Designing a minibinder against GemA, mutant by mutant

A phenylalanine at the end of a helix is the only aromatic residue in the site considered here, a patch of helix and loop on the regulatory protein GemA from Maridesulfovibrio sp. The binder is a helical miniprotein of 91 residues. Nothing here comes from a binding experiment: all structures and outcomes are predicted.

Target sequence, possibly one domain of the protein: MTNHKKALIQKAAIGRRQIPIDDEAYYTLLRTRYGVESSKDLSVKQLGDLLGLYSRQFGWEPKPKMKKGKAPKAKAAQAQVRLIFVLWRQLAELGEIRDGSREATVSWVQKQTVCDEQPEGCADPNWLTPKQASGLVERLKKWQERVERRLKTGS

Starting binder: SRRIERIINEGILAYLGALPADESEAGERAIRRLRRRSGSELEFFEAFQRAAARVLDRLARRATSERERRKVEQGRRALAESRRRMRRVLA

Folding the sequences together gives this model.
Amino acid sequence: MTNHKKALIQKAAIGRRQIPIDDEAYYTLLRTRYGVESSKDLSVKQLGDLLGLYSRQFGWEPKPKMKKGKAPKAKAAQAQVRLIFVLWRQLAELGEIRDGSREATVSWVQKQTVCDEQPEGCADPNWLTPKQASGLVERLKKWQERVERRLKTGS
Amino acid sequence: SRRIERIINEGILAYLGALPADESEAGERAIRRLRRRSGSELEFFEAFQRAAARVLDRLARRATSERERRKVEQGRRALAESRRRMRRVLA
Repeated sequence: MTNHKKALIQKAAIGRRQIPIDDEAYYTLLRTRYGVESSKDLSVKQLGDLLGLYSRQFGWEPKPKMKKGKAPKAKAAQAQVRLIFVLWRQLAELGEIRDGSREATVSWVQKQTVCDEQPEGCADPNWLTPKQASGLVERLKKWQERVERRLKTGS
Repeated sequence: SRRIERIINEGILAYLGALPADESEAGERAIRRLRRRSGSELEFFEAFQRAAARVLDRLARRATSERERRKVEQGRRALAESRRRMRRVLA
């Protein structure tokens, strides 16, 4: 077995653990798609297909580039989603928004994300793309700045 | 949400395993389009279940060998099991 093939097997094992599927589903995939009973029996080409499937279908990244003190892109998106809820709450605490609840935040996010490609909007903020989440955070920050400016000068 | 994600991922894998080799890439593209259009895991799950069932029904009508029929039936069973598991999680 080549060092290259051994490295691919190790990467597949890592991906197997990081993608939430059970053992039965994994071994069923090996049998139906690749015709093998064990990952050790996969060819180099089949291992490449499996790793590509992890990436294409589940967004799996074997080594996040951003290890130097920055969260991986998936974690940054989660942090941005949390920030959306925080900023909404802060607007409610300032009196600008009557309903500071998580349900009200989710409803607002859905309305703000209506577009031609997503006509019902994004109903689950955890499903937001990084671009969508970034845009919503900027909108909320600008809103909060306007409110704070008004309260300081014309309250 | 992890339980829902697991159910969805397992259903996707079972479906892709049931496809003929020459339809696998098209199947993956269709799934990605559904993800882009969907605004939640549940919206995606329901759209995927409907689309996958239609493809499997077509493959069942066109199947000419026992191997092909078994693969389609395995995929259909997996989709049905995925629906049962989702109902339990949402109950």

The starting design cannot be placed on the target with confidence. It is the first running best, and each mutant is made from the running best and compared with it. Replacements are always in the binder.

Mutant 1. E5Q exchanges an acid in binder helix 1 for the matching amide. With the pose unsettled, E5 has no known partner. Versus the running best, E5Q is predicted to bind about equally well. The mutant is no easier to place, and the charge at this position seems to matter little so far. The replacement is not kept.

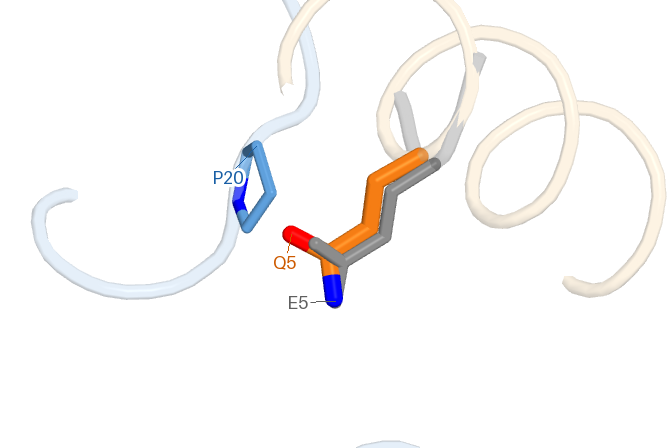
E5Q near target P20, with the old side chain in gray, the new one in orange and target residues in blue. Throughout, dashed lines are the polar contacts of just the one model drawn; a bond that most other predictions lack is treated as absent in the text.

Mutant 2. E5F+S38Y puts aromatic rings in helix 1 and in the loop after helix 2, where neither original residue has an assignable contact. Built from the running best, this variant is predicted to be the weaker binder. Its pose is also uncertain, so contacts offer no explanation, and the loss cannot be traced to either ring alone. Both are dropped.

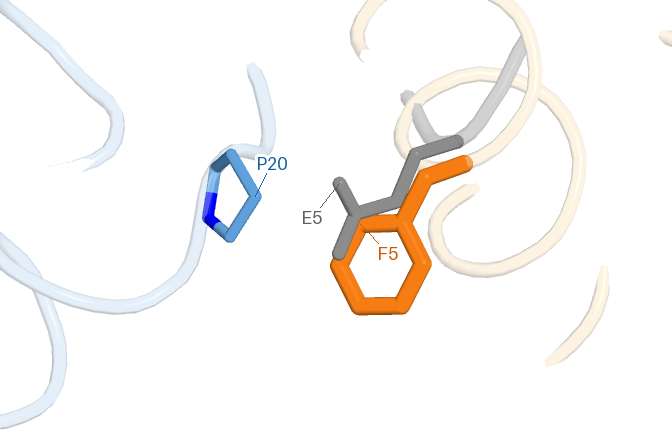
The E5F replacement beside target P20.

Mutant 3. N9L trades a polar amide in helix 1, with no established partner yet, for a hydrophobic side chain of similar size. Under N9L, predicted affinity for the target goes down. Leucine cannot make the side-chain hydrogen bonds that asparagine can, but without a reliable pose that is only a possible reason. N9 stays.

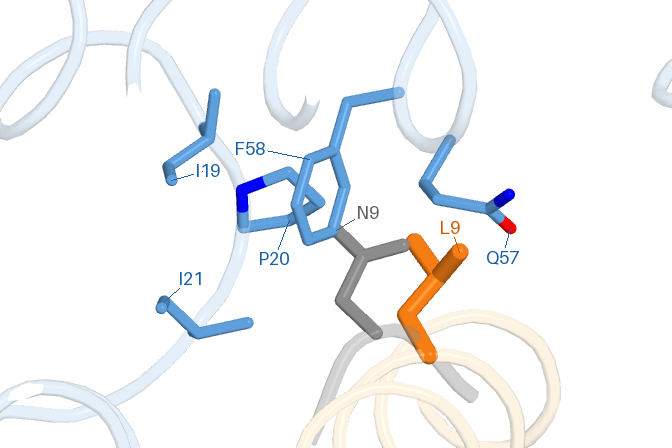
N9L with target I19, P20, I21, Q57 and F58.

Mutant 4. R36Y replaces a positive charge in helix 2 with an aromatic ring. What R36 touches, if anything, is unknown. For binding to the target, R36Y is computed to be roughly neutral. The complex remains ill defined, so little can be said about the surroundings of this position, and the running best is unchanged.

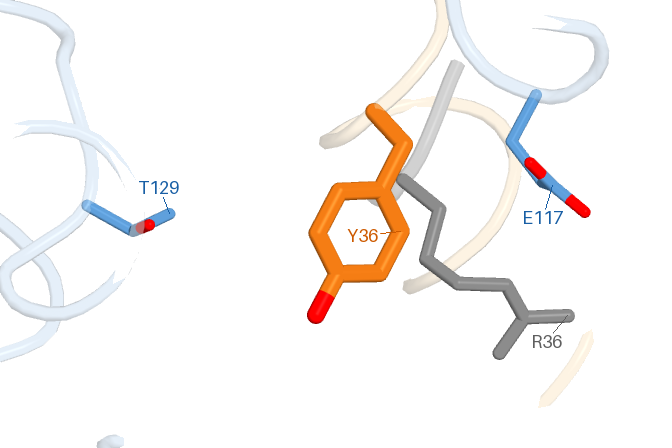
R36Y with target E117 and T129.

Mutant 5. K71N shortens a lysine in helix 4 and removes its charge. This residue, too, has no dependable contact in the starting design. Following K71N, modelled binding to the target is reduced. The lost reach or the lost charge could be responsible, but there is no trustworthy pose in which to check. K71 is retained.

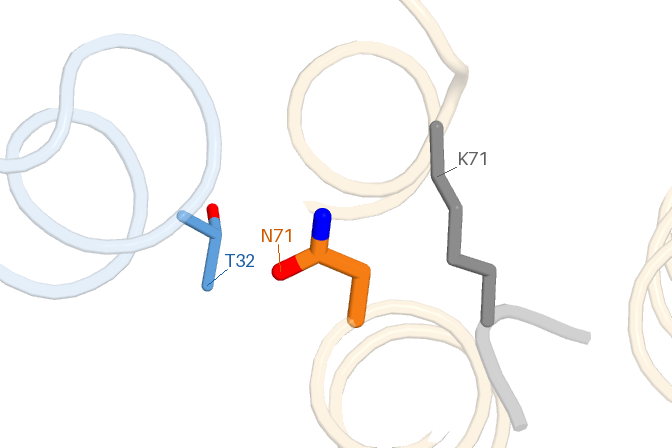
K71N next to target T32.

Mutant 6. I31V trims one carbon from a hydrophobic residue in helix 2, for which no partner can be assigned beforehand. Versus the running best, I31V is predicted to bind better. The binder now takes a defined position, with V31 resting against target Q57. Valine keeps the branched, nonpolar character of isoleucine in less space, which may let the helix sit closer to the target. I31V is carried forward in the new running best.

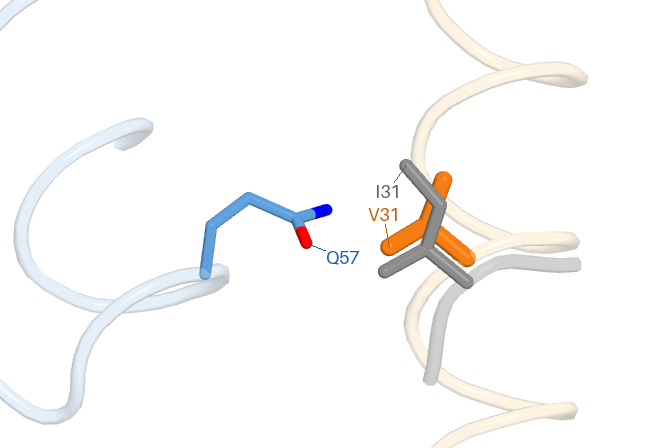
I31V beside target Q57.

Mutant 7. N9E introduces an acid in helix 1, where N9 now lies against the ring of target F58. Toward the target, the N9E variant is predicted to be a much weaker binder, and its pose is no longer well defined. A charge is probably costly to bury beside an aromatic ring. Charge cannot explain the earlier loss with leucine, however, so the position may specifically suit a compact, neutral, polar side chain. N9 stays.

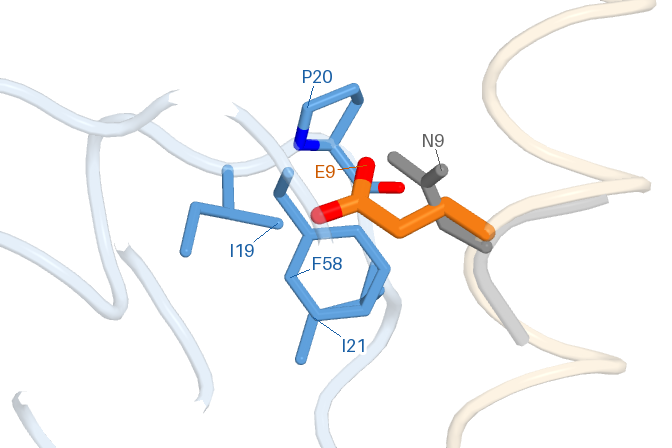
N9E laid onto the earlier design's pose, with target I19, P20, I21 and F58.

Mutant 8. S24T adds a methyl group to a serine in helix 2 that hydrogen bonds to target R33. Under S24T, predicted affinity falls sharply, and the binder can no longer be placed reliably. Threonine still has a hydroxyl, so the likely trouble is shape: its branch may crowd the contact, turn the hydroxyl away or disturb the helix. S24 is kept.

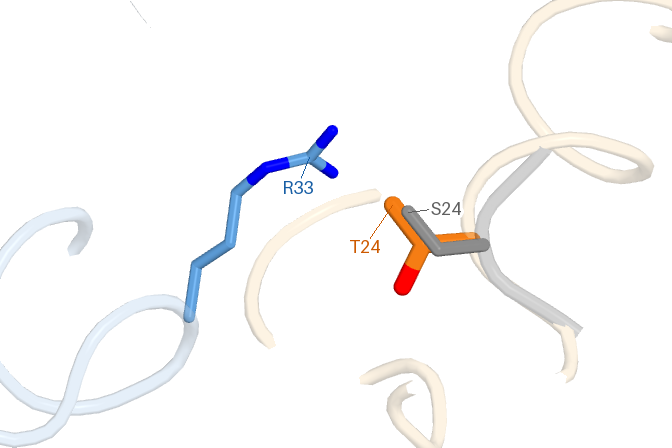
S24T laid onto the earlier design's pose, with target R33.

Mutant 9. Q74I+A91S makes a helix 4 position hydrophobic and adds a hydroxyl to the last residue of the chain. Q74 touches target T28, while A91 has no consistent partner. For binding to the target, the pair is predicted to be strongly beneficial. I74 lies against target T32, and S91 makes no lasting contact. Isoleucine against the methyl group of a threonine is a plausible source of the gain, but neither replacement is tested alone, so the credit belongs to the pair. Both enter the running best.

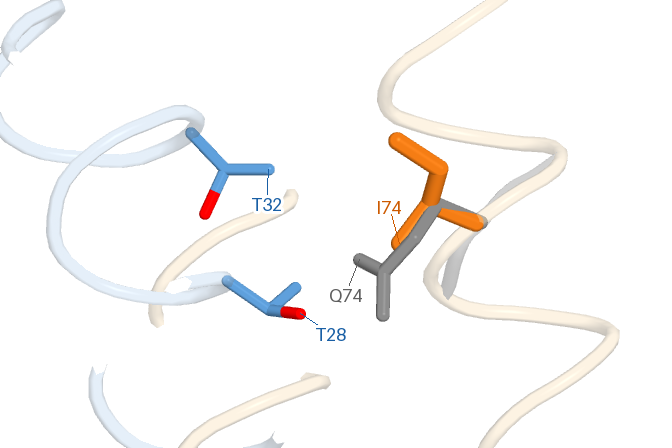
Q74I with target T28 and T32, the old binder laid onto the new pose.

Mutant 10. E5M places a flexible, nonpolar side chain in helix 1, where E5 touches target P20. Following E5M, predicted binding is essentially unaltered. M5 meets target W127 instead, apparently exchanging one modest contact for another. Together with E5Q, this suggests that position 5 does not need its charge. The running best keeps E5.

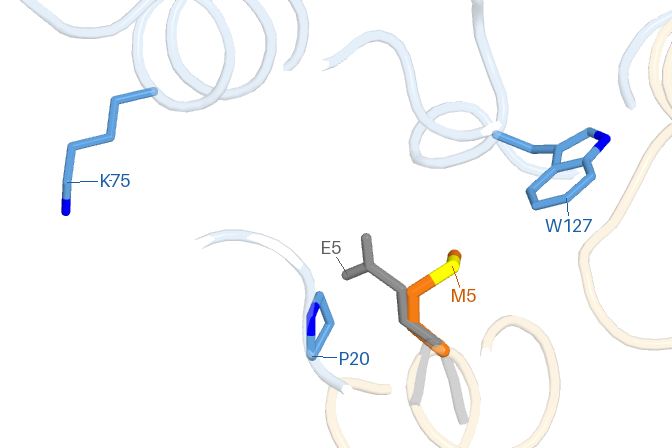
E5M with target P20, K75 and W127.

Mutant 11. R35G removes the whole side chain of a helix 2 arginine that lies against target W127. Versus the running best, R35G is predicted to bind far worse. The backbone of G35 hydrogen bonds to target K73, as does that of binder S38, and binder F44 picks up target P72. These new contacts evidently do not compensate. Glycine offers no side chain to pack with and tends to destabilize helices, and either effect could account for the loss. R35 stays.

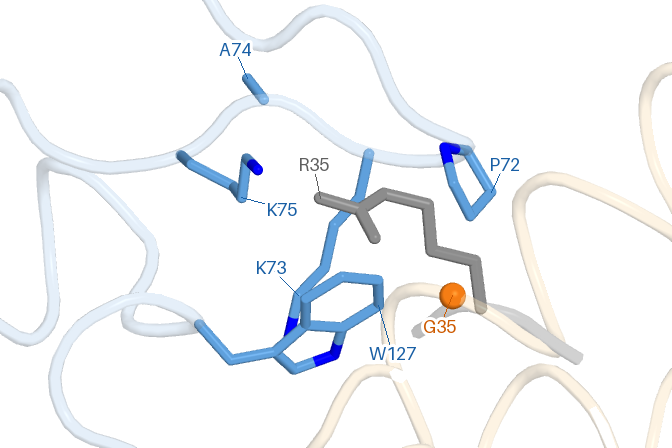
R35G with target P72, K73, A74, K75 and W127.

Mutant 12. R6L swaps a long, charged side chain in helix 1 for a shorter, nonpolar one. R6 sits against target P20. The R6L variant is predicted to be by far the weaker binder. Yet L6 touches both target P20 and I21, and binder N9 gains a hydrogen bond to the backbone of target P20, so the contacts do not explain the result. One possibility is that a positive, hydrogen-bonding side chain suits a loop that also carries the acidic target D22. R6 is retained.

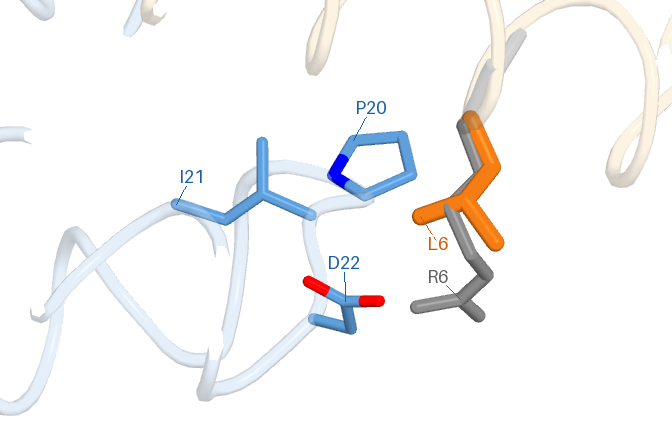
R6L with target P20, I21 and D22, the old binder laid onto the new pose.

Mutant 13. E28S shortens and neutralizes an acid in helix 2. E28 forms salt bridges with target R33 and R56, touches target L53 and Q57, and hydrogen bonds to Q57 through its backbone. It also lies near the like charge of target D49. Under E28S, computed affinity goes down steeply. S28 keeps the backbone bond and adds a side-chain bond to Q57, but the salt bridges disappear. Binder G17 and K71 also lose their hold on target T32. The glutamate probably anchors the binder between the arginines, and thereby steadies more distant contacts. E28 stays.

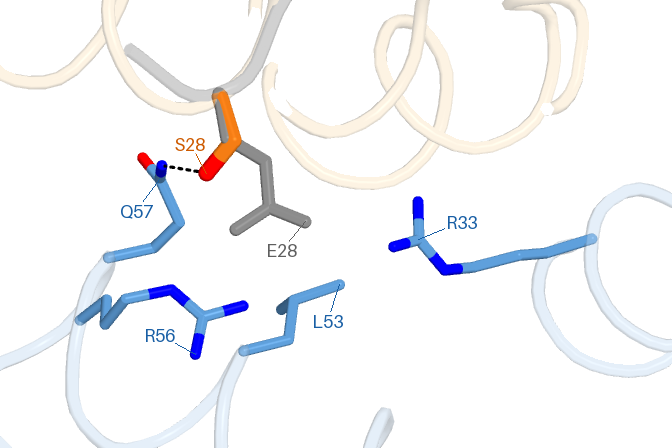
E28S with target R33, L53, R56 and Q57.

Mutant 14. F44Q+K71E makes a helix 3 aromatic polar and reverses a charge in helix 4. F44 lies against target W127, while K71 rests on target T32 and hydrogen bonds to its backbone. For binding to the target, the pair is predicted to be highly detrimental, and the pose becomes uncertain. Glutamate cannot donate a hydrogen bond as lysine does, and the earlier loss with K71N also argues for lysine. Removing F44 could cost packing within the binder or against the target, so the blame cannot be divided. Neither replacement is kept.

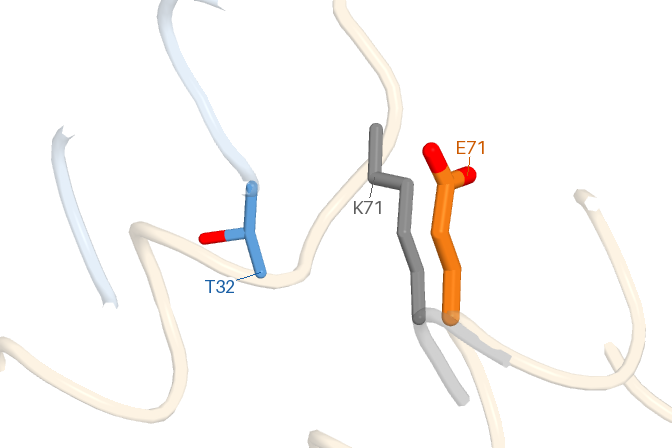
K71E laid onto the earlier design's pose, with target T32.

Mutant 15. L16E+E28Q adds an acid to helix 1 and removes one from helix 2. L16 touches target Q57, and E28 pairs with target R33 and R56 while contacting L53 and Q57. Following L16E+E28Q, predicted binding is greatly reduced, and no dependable pose remains. Glutamine has the length of glutamate but cannot form salt bridges, which fits the result with E28S. A charge in place of L16 may do harm of its own, and this mutant cannot separate the two. Both are dropped.

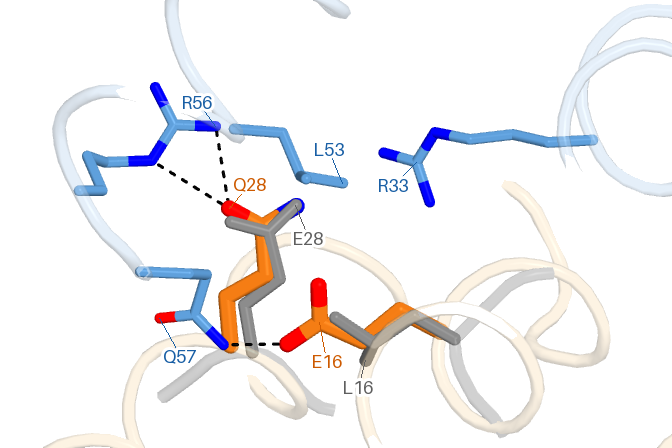
E28Q and L16E with target R33, L53, R56 and Q57.

Mutant 16. E10S replaces an acid in helix 1 with a small hydroxyl side chain. E10 touches target I21, D22 and A25 and hydrogen bonds to the backbone of D22, with its charge close to that aspartate's. Versus the running best, E10S is predicted to bind far better. S10 keeps the backbone bond and also hydrogen bonds to the D22 side chain. Binder R6 now reaches target I21 and D22, and bonds to the backbone of I21. The likely reason is that a repulsion between acids gives way to a hydrogen bond, letting helix 1 settle against the loop. E10S is carried forward.

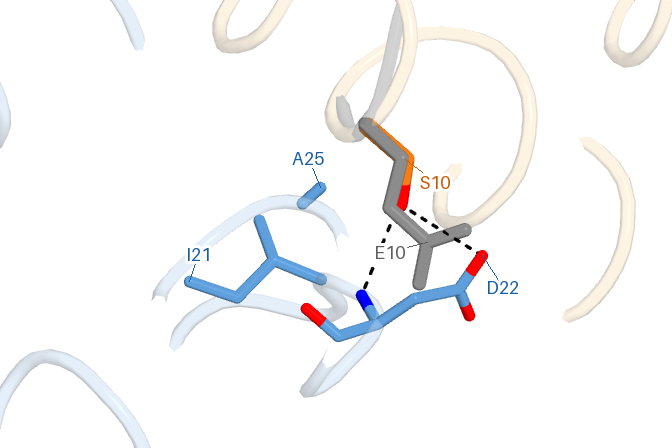
E10S with target I21, D22 and A25, the old binder laid onto the new pose.

The best design overall is E10S+I31V+Q74I+A91S. It has a confidently modelled interface and is predicted to bind far better than the start.

Final binder: SRRIERIINSGILAYLGALPADESEAGERAVRRLRRRSGSELEFFEAFQRAAARVLDRLARRATSERERRKVEIGRRALAESRRRMRRVLS

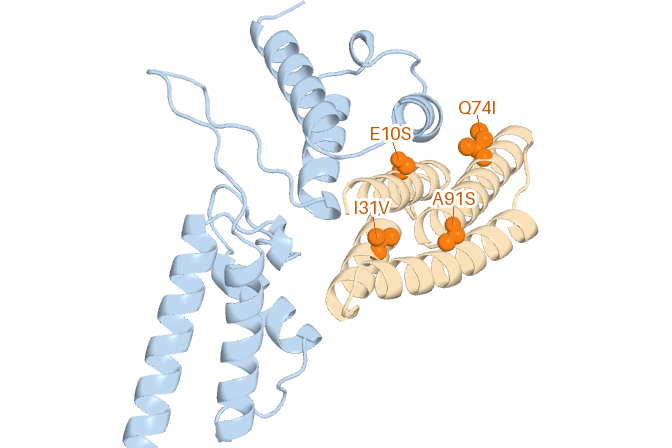
The final complex, with the target in pale blue, the binder in pale orange and side chains that differ from the start as orange spheres.

What the predictions favor is, first, a match to the target's charges. Target R33 and R56 call for a glutamate at binder position 28, with serine at 24 also bonding to R33. Target D22 suits a small hydrogen-bond donor at 10 and positive residues nearby: R6 lies along the loop, and binder R85 forms a salt bridge with D22 in the final model, although that position is untested.

Between these charges, the fit depends on size and shape. Asparagine at 9 bonds to the backbone of target P20 and touches F58. The untested binder I12 and L13 also cover F58, with L13 extending to target I21 and L29. Target Q57 is met by binder L16 and V31, where valine is favored over isoleucine, and its backbone bonds to binder R35. Target T32 is held by the backbone of binder G17 and by lysine at 71. I74 and S91 are supported only as a pair, and neither is among the final model's contacts.

The predictions argue against an acid facing target D22, a neutral residue at 28, a branch at 24, leucine at 6, leucine or glutamate at 9, glycine at 35 and loss of the lysine at 71. They also caution against judging a replacement by the contacts it adds, since R6L and R35G both gain new ones and are predicted to bind much more weakly.